Mutations in a minibinder against a regulator of ribonuclease activity B domain

The starting design is a 78-residue minibinder that lays a three-stranded sheet and two helices against its target, a regulator of ribonuclease activity B domain-containing protein from Burkholderiales. All structures here are predictions, and each outcome is computed from the predicted interface rather than measured.

Target sequence: MITRQDMVELFADMKQNAPWDSDKPLLWGYFFSDQDKAKLERAAPLLQARGYQVVGVFDSKPDSETPALWWLHVEKVEEHTVETLDVRNQEFYKFAEEQQIETYDGMDVGPAPK

Starting design: MDLILLIRRRLSERLGRGIGLREDPEEERLTILYRDPDGVVYAASINVAEEDKDPEDEEDIEEIVSLLEAKILERKRR

Predicted starting complex, target first:
């Protein structure tokens, strides 16, 4: 489970190593996974209604080494602090529980598009 | 930092953003989802114990990152 301290360390790493400014709007991505595609397809419009852009629902294309999983990837251009991102992670853990989605897998970040 | 978050950060430096990373600790498994710039989706998975790696051990992080990257690149070549 992602903690507030994990977010403190993430922001420190970004400030030291990233070429972009963590205090500005960035493109934040958020990931969920489950074996049941239908759960993720139902969740996507709920997140869209809350202001996220749905990148898609993707099949892992299972083989002997790769488990059968579906992924929901959403993203949003927004500002975060340690505090707001920690709140977002807790909201998404709760959202996954409410939608019976197996995992909220955390977030990534990159420069805002333009 | 949670070492899974660090693994994701390092993978993003090598492959670009948009990497999904899921940990299944009871199965000792890491699974990634990578969507390349053309929108093609690849996935790869490793059993970290079979690779003699520990995602809770900072010394293993760069090797885990390299293994996952290599798996994705191998799948792209197929």
């Amino acid at each position: 489970m992602i903690t507030r301290q994990d977010m403190v360390e993430l922001f420190a790493d970004m400030k030291q190593n990233a070429p972009w400014d963590s205090d500005k709007p960035l493109l934040w991505g958020y990931f969920f996974s489950d074996q049941d595609k239908a759960k993720l397809e139902r969740a996507a419009p709920l997140l869209q209604a809350r202001g996220y852009q749905v990148v898609g629902v993707f099949d892992s294309k299972p083989d002997s080494e790769t488990p059968a999983l579906w992924w929901l990837h959403v993203e949003k251009v927004e500002e975060h602090t340690v505090e707001t991102l920690d709140v977002r992670n807790q909201e998404f853990y709760k959202f996954a529980e409410e939608q019976q989605i197996e995992t909220y897998d955390g977030m990534d970040v990159g420069p805002a598009p333009k | 930092m949670d070492l899974i978050l660090l693994i994701r950060r390092r993978l993003s430096e090598r492959l670009g953003r948009g990497i999904g990373l899921r940990e299944d600790p009871e199965e000792e498994r890491l699974t990634i989802l990578y969507r390349d710039p053309d929108g093609v989706v690849y996935a790869a998975s490793i059993n970290v114990a079979e690779e003699d790696k520990d995602p809770e051990d900072e010394e293993d992080i760069e090797e885990i990152v390299s293994l996952l990257e290599a798996k994705i690149l191998e799948r792209k070549r197929r």

The binder's first helix lies along the target helix bearing D6, L10 and D13, and binder R17, in the following loop, pairs with target E75 and D108. The binder's sheet covers target F58, L69 and W71, while its second helix offers K71 and R75 to the acidic target loop containing D63 and E65. All mutations are in the binder.

In round 1, R10K scores above the starting design and becomes the running best. The arginine, in the first helix, forms a salt bridge with target D13, whereas the lysine has no steady partner. Binder R8 gains contact with target F31, and binder R75 with the backbone of target K61. The bridge appears dispensable, though the contacts do not clearly explain the gain.

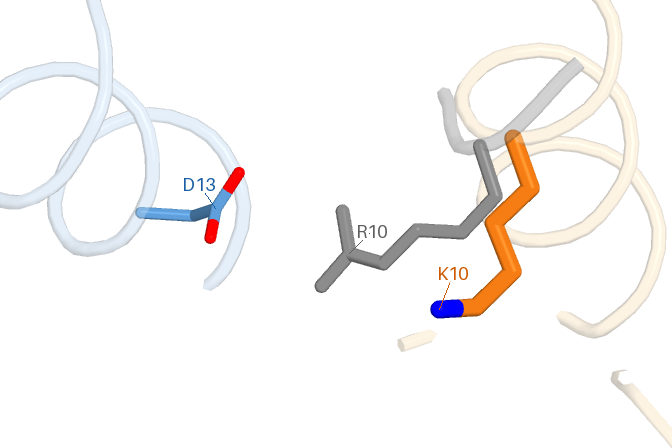
R10K beside target D13, with the old side chain in gray, the new one in orange and target residues in blue. The close-ups each come from a single predicted structure, whose polar contacts are dashed; some don't hold up in repeat predictions, and the text doesn't count them.

Round 2 tries G20W, which scores far below the running best. The glycine, in the first strand, lightly brushes target F31 and W71, and with tryptophan the complex can no longer be modelled with confidence. The strand probably lies too close to the target to admit a large ring.

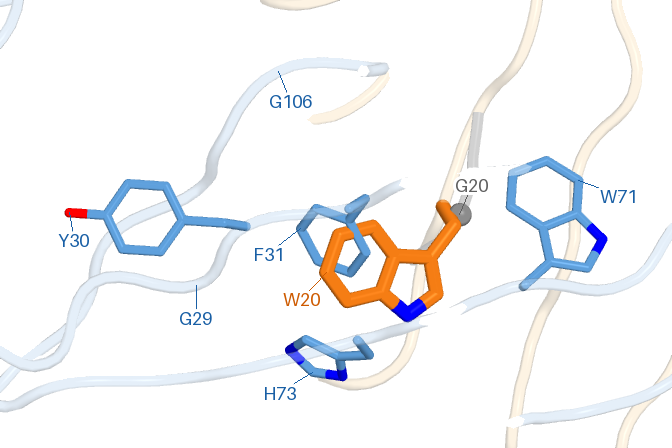
G20W laid onto the earlier design's pose, near target F31, W71 and H73.

A43S, in round 3, scores above the running best and is kept. Both residues rest against target S60 from the third strand. Binder R8 picks up target M107 and binder R75 bridges to target E65, while the contacts gained in round 1 disappear. A small hydroxyl plausibly suits this polar loop, but no new hydrogen bond from the serine accounts for the result.

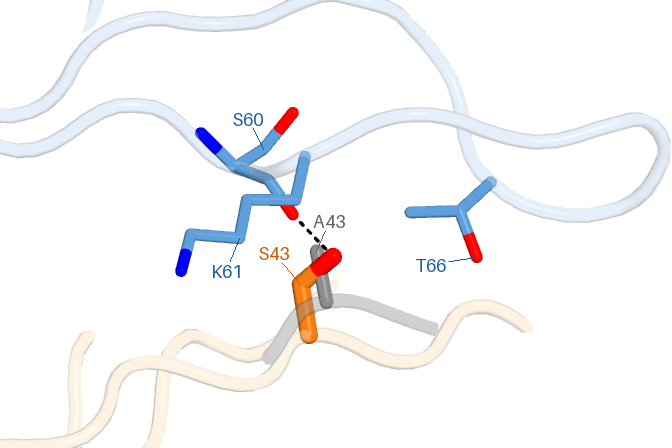
A43S with target S60, K61 and T66.

With D38S in round 4, the design scores level with the running best, which stays in place. Neither residue at this loop position steadily touches the target, so the charge there seems to matter little.

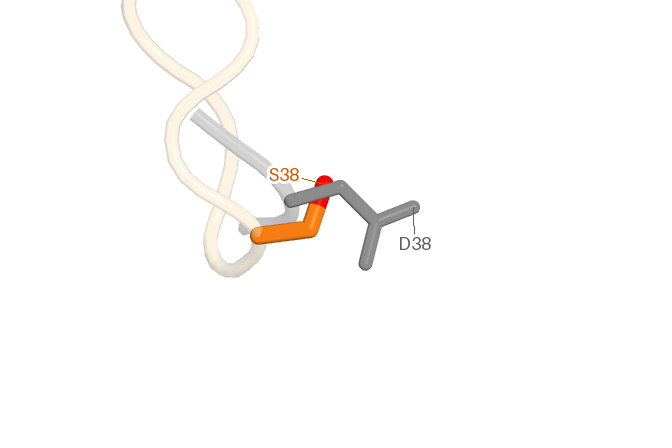
D38S, with no target residue close enough to be drawn.

Round 5 combines L21V, R22P, S45N and R75L and scores far below the running best. Binder R22, in the first strand, lies over target L69 and W71, hydrogen-bonds to target S33 and pairs with target E102. Proline loses both polar links and may distort the strand. Binder L75 trades salt bridges to target D63 and E65 for nonpolar contact. Binder N45 adds hydrogen bonds to target E65 and T66, and V21 remains peripheral. The lost charge pairs are likely contributors, though no mutation is isolated.

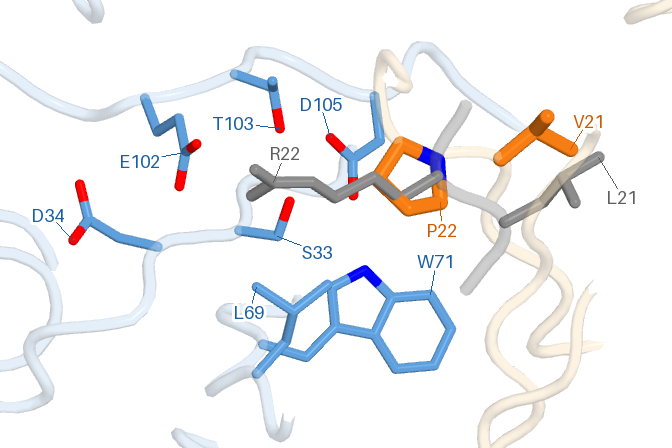
R22P and L21V near target S33, L69, W71, E102 and D105.

R22F alone, in round 6, also scores far below the running best and yields no reliable binding geometry. Phenylalanine could cover nonpolar surface, but it cannot replace the bonds to target S33 and E102. The site apparently needs arginine's charged tip as well as its long stem.

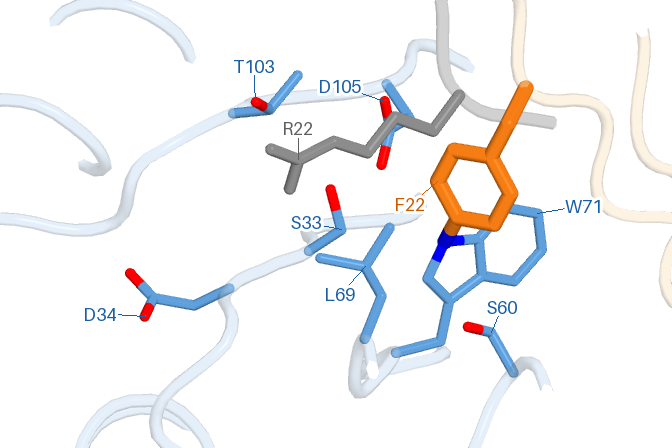
R22F near target S33, L69, W71 and D105.

In round 7, R75K scores about the same as the running best and is not kept. Lysine retains the salt bridge to target D63 and the hydrogen bond to target T66, but gives up target E65. Either long, positive side chain seems adequate beside this acidic loop.

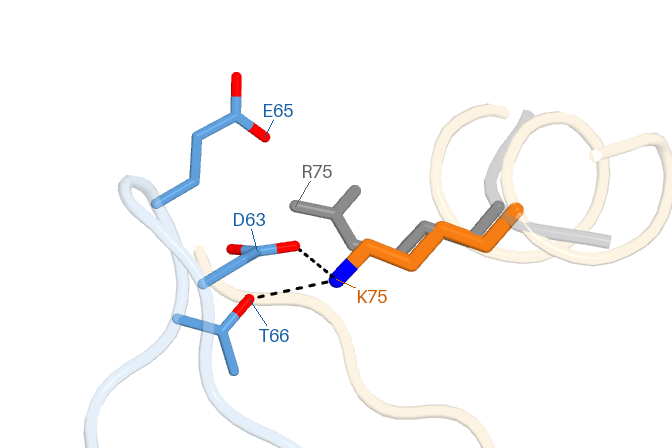
R75K with target D63, E65 and T66.

The round 8 set, L21I, S43D, R75E and R78T, scores below the running best. Binder D43 gains hydrogen bonds to target S60 and the backbone of target K61, and I21 changes little. However, binder E75 and T78 both lose salt bridges to target D63, and binder K71 parts from target E65. Making the binder more negative opposite an acidic loop probably outweighs the new bonds.

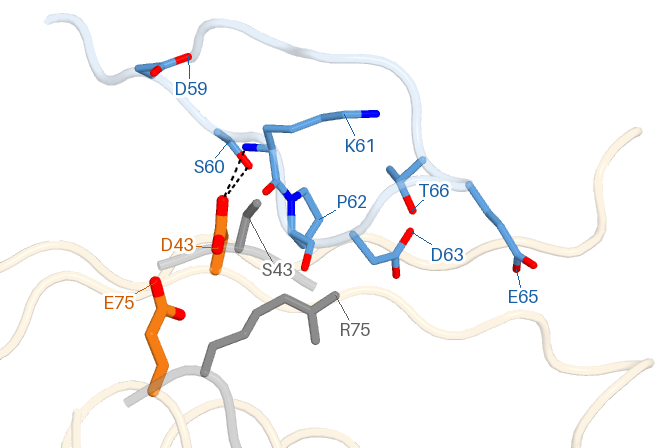
S43D and R75E along the target loop containing S60, K61, D63 and E65.

Round 9 brings R8L, R17Y, I19V and S45A, and the variant scores above the running best, so all four are carried forward. Binder R17 had formed salt bridges with target E75 and D108. Tyrosine instead lies against target L27, G29, H73 and D108 through G110, hydrogen-bonding to target H73, E75 and the backbone of G29. Binder V19 gains a backbone hydrogen bond to target D108. Binder L8 gives up arginine's bonds to the backbone of target D105 and M107, and A45 only grazes the target loop. A ring that both packs and hydrogen-bonds is an attractive explanation, but the credit belongs to the set.

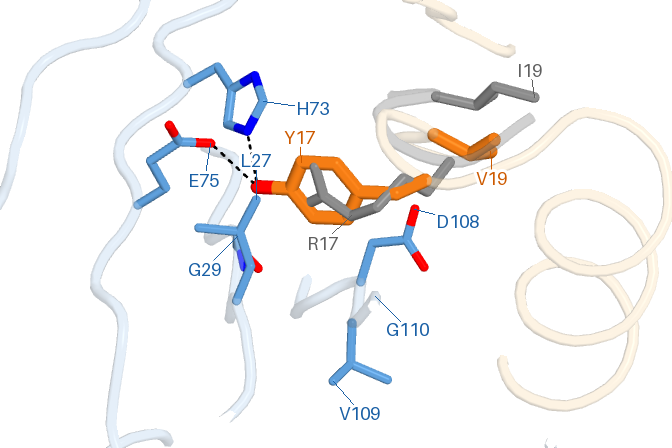
R17Y and I19V with target L27, G29, H73, E75 and D108.

Together, Y17W, G20R, L21W and A45R score far below the running best in round 10. No trustworthy pose emerges. All four enlarge residues at or near the interface, and tryptophan lacks the hydroxyl of binder Y17. As in round 2, crowding at binder position 20 could suffice, so the other mutations cannot be judged individually.

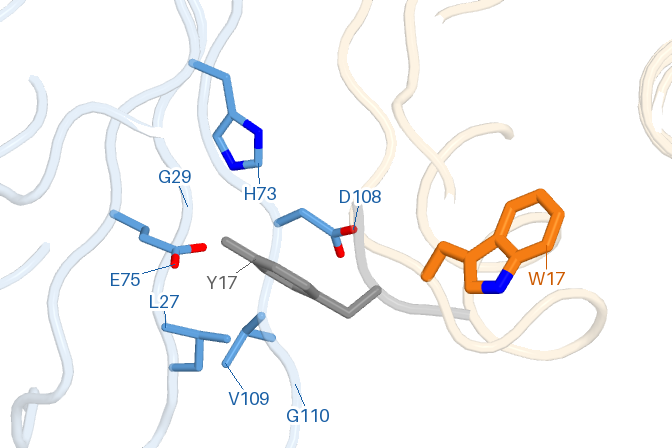
Y17W laid onto the earlier design's pose, near target L27, G29, H73 and E75.

Round 11 tests L8I, V19L, L21Y and L33E, scoring far below the running best. The model again cannot place the binder confidently. Binder L33, in the second strand, had nestled against target F31, F58 and W71, and burying a carboxylate among those rings is probably costly. The larger side chains at binder positions 19 and 21, or the branched isoleucine in the first helix, may also contribute.

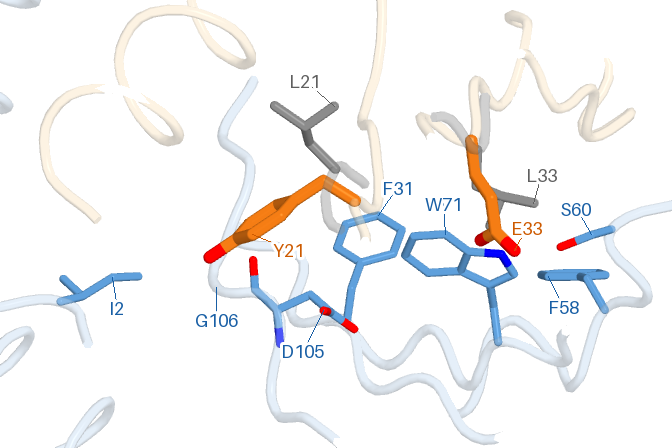
L33E and L21Y laid onto the earlier design's pose, near target F31, F58, W71 and D105.

T31S scores on a par with the running best in round 12 and is set aside. The threonine, in the second strand, packs against target P67 and W71, while serine only skims them. The lost methyl group appears to add little.

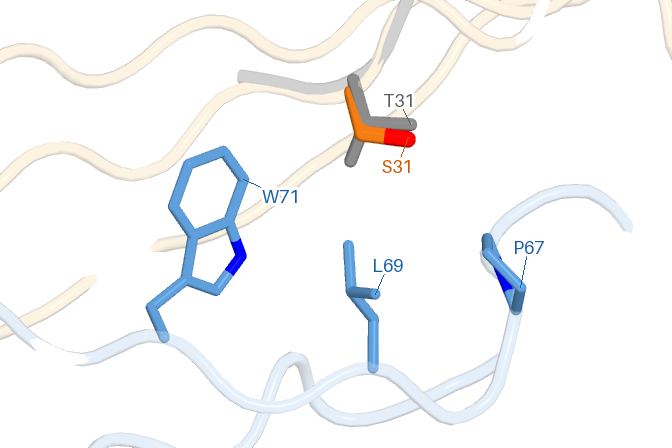
T31S with target P67, L69 and W71.

In round 13, the combination of Y17R, L33Q, V41I and S43A scores far below the running best. Binder R17 restores the salt bridges to target E75 and D108 but lacks tyrosine's contacts with target G29 and H73. Binder Q33 keeps only target W71 of the three aromatic partners. Binder I41 still touches target F58 but loses a backbone hydrogen bond to target K61, and A43 stays on target S60. Thinner packing at positions 17 and 33 is a plausible cause, although the effects cannot be separated.

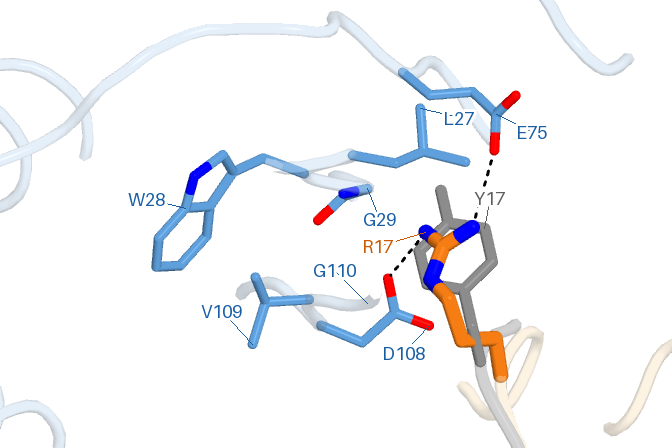
Y17R with target L27, G29, E75 and D108.

The single mutation L8F, in round 14, scores far below the running best. Leucine just reaches target M107 from the first helix, whereas phenylalanine presses on target M107 and D108. Meanwhile binder L5 loses target M107, and binder T31 loses target P67 and W71. Since flexible arginine fitted here earlier, the rigid ring may be shifting the binder out of position.

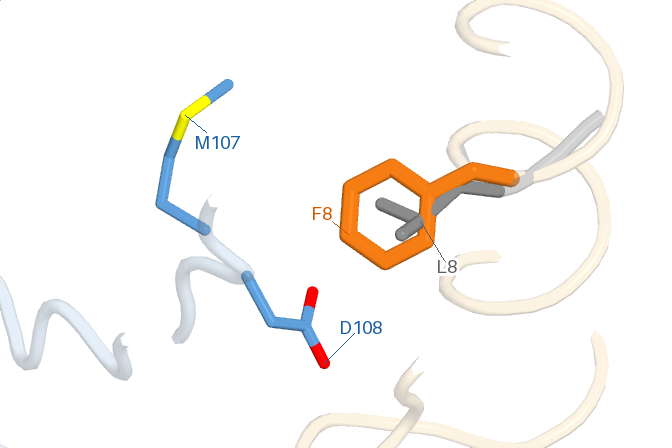
L8F with target M107 and D108.

Round 15 repeats R75K on the current design, where it scores even with the running best and is not adopted. Lysine reproduces arginine's links to target D63 and T66, again suggesting that the two are interchangeable here.

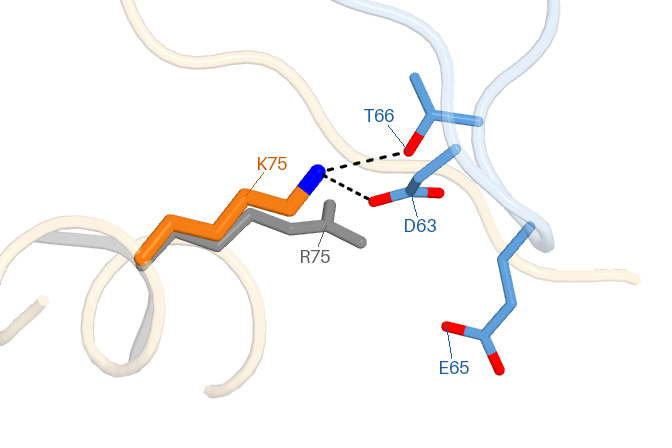
R75K beside target D63, E65 and T66.

In round 16, R75V scores below the running best. The short, uncharged valine makes no lasting target contact, and the salt bridge from binder K71 to target E65 also disappears. This supports the inference that reach and positive charge hold the second helix against the acidic loop.

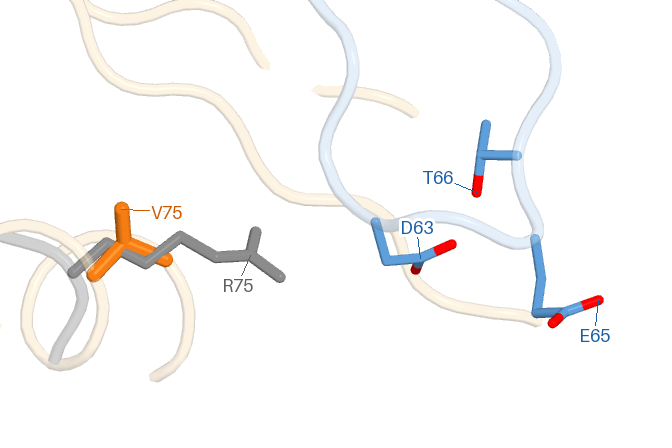
R75V beside target D63, E65 and T66.

The best design overall is the one from round 9, carrying R8L, R10K, R17Y, I19V, A43S and S45A. It scores far above the starting design, and its interface is predicted with confidence.

Final design: MDLILLILRKLSERLGYGVGLREDPEEERLTILYRDPDGVVYSAAINVAEEDKDPEDEEDIEEIVSLLEAKILERKRR

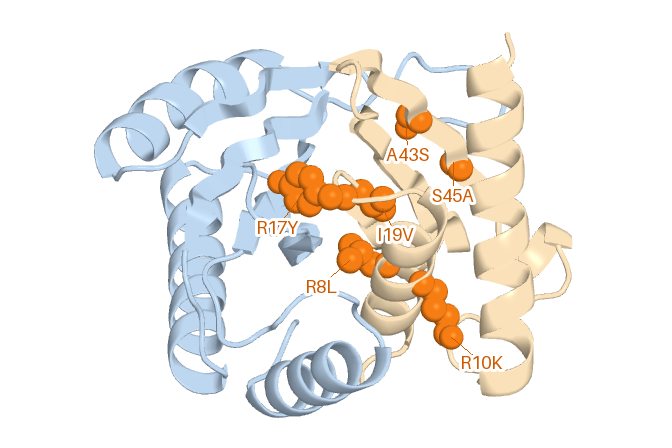
The whole final complex, with the target in pale blue, the binder in pale orange and side chains that differ from the start as orange spheres.

The predictions favor a binder with a nonpolar center and well-placed polar anchors. Binder L33 covers target F31, F58 and W71, with binder V41 alongside on F58. Tyrosine at binder position 17 packs and hydrogen-bonds around target G29, H73 and E75, while the adjoining backbone bonds to target D108. Support for both L33 and Y17 comes only from grouped mutations. Single mutations argue more directly for arginine at binder position 22, reaching target S33 and E102, for arginine or lysine at 75, facing target D63, for glycine at 20 and for serine at 43. Serine is tolerated at binder positions 31 and 38. The predictions disfavor aromatic rings at binder positions 8, 20 and 22, loss of positive charge opposite the target's acidic loop and, less certainly, polar side chains at binder position 33.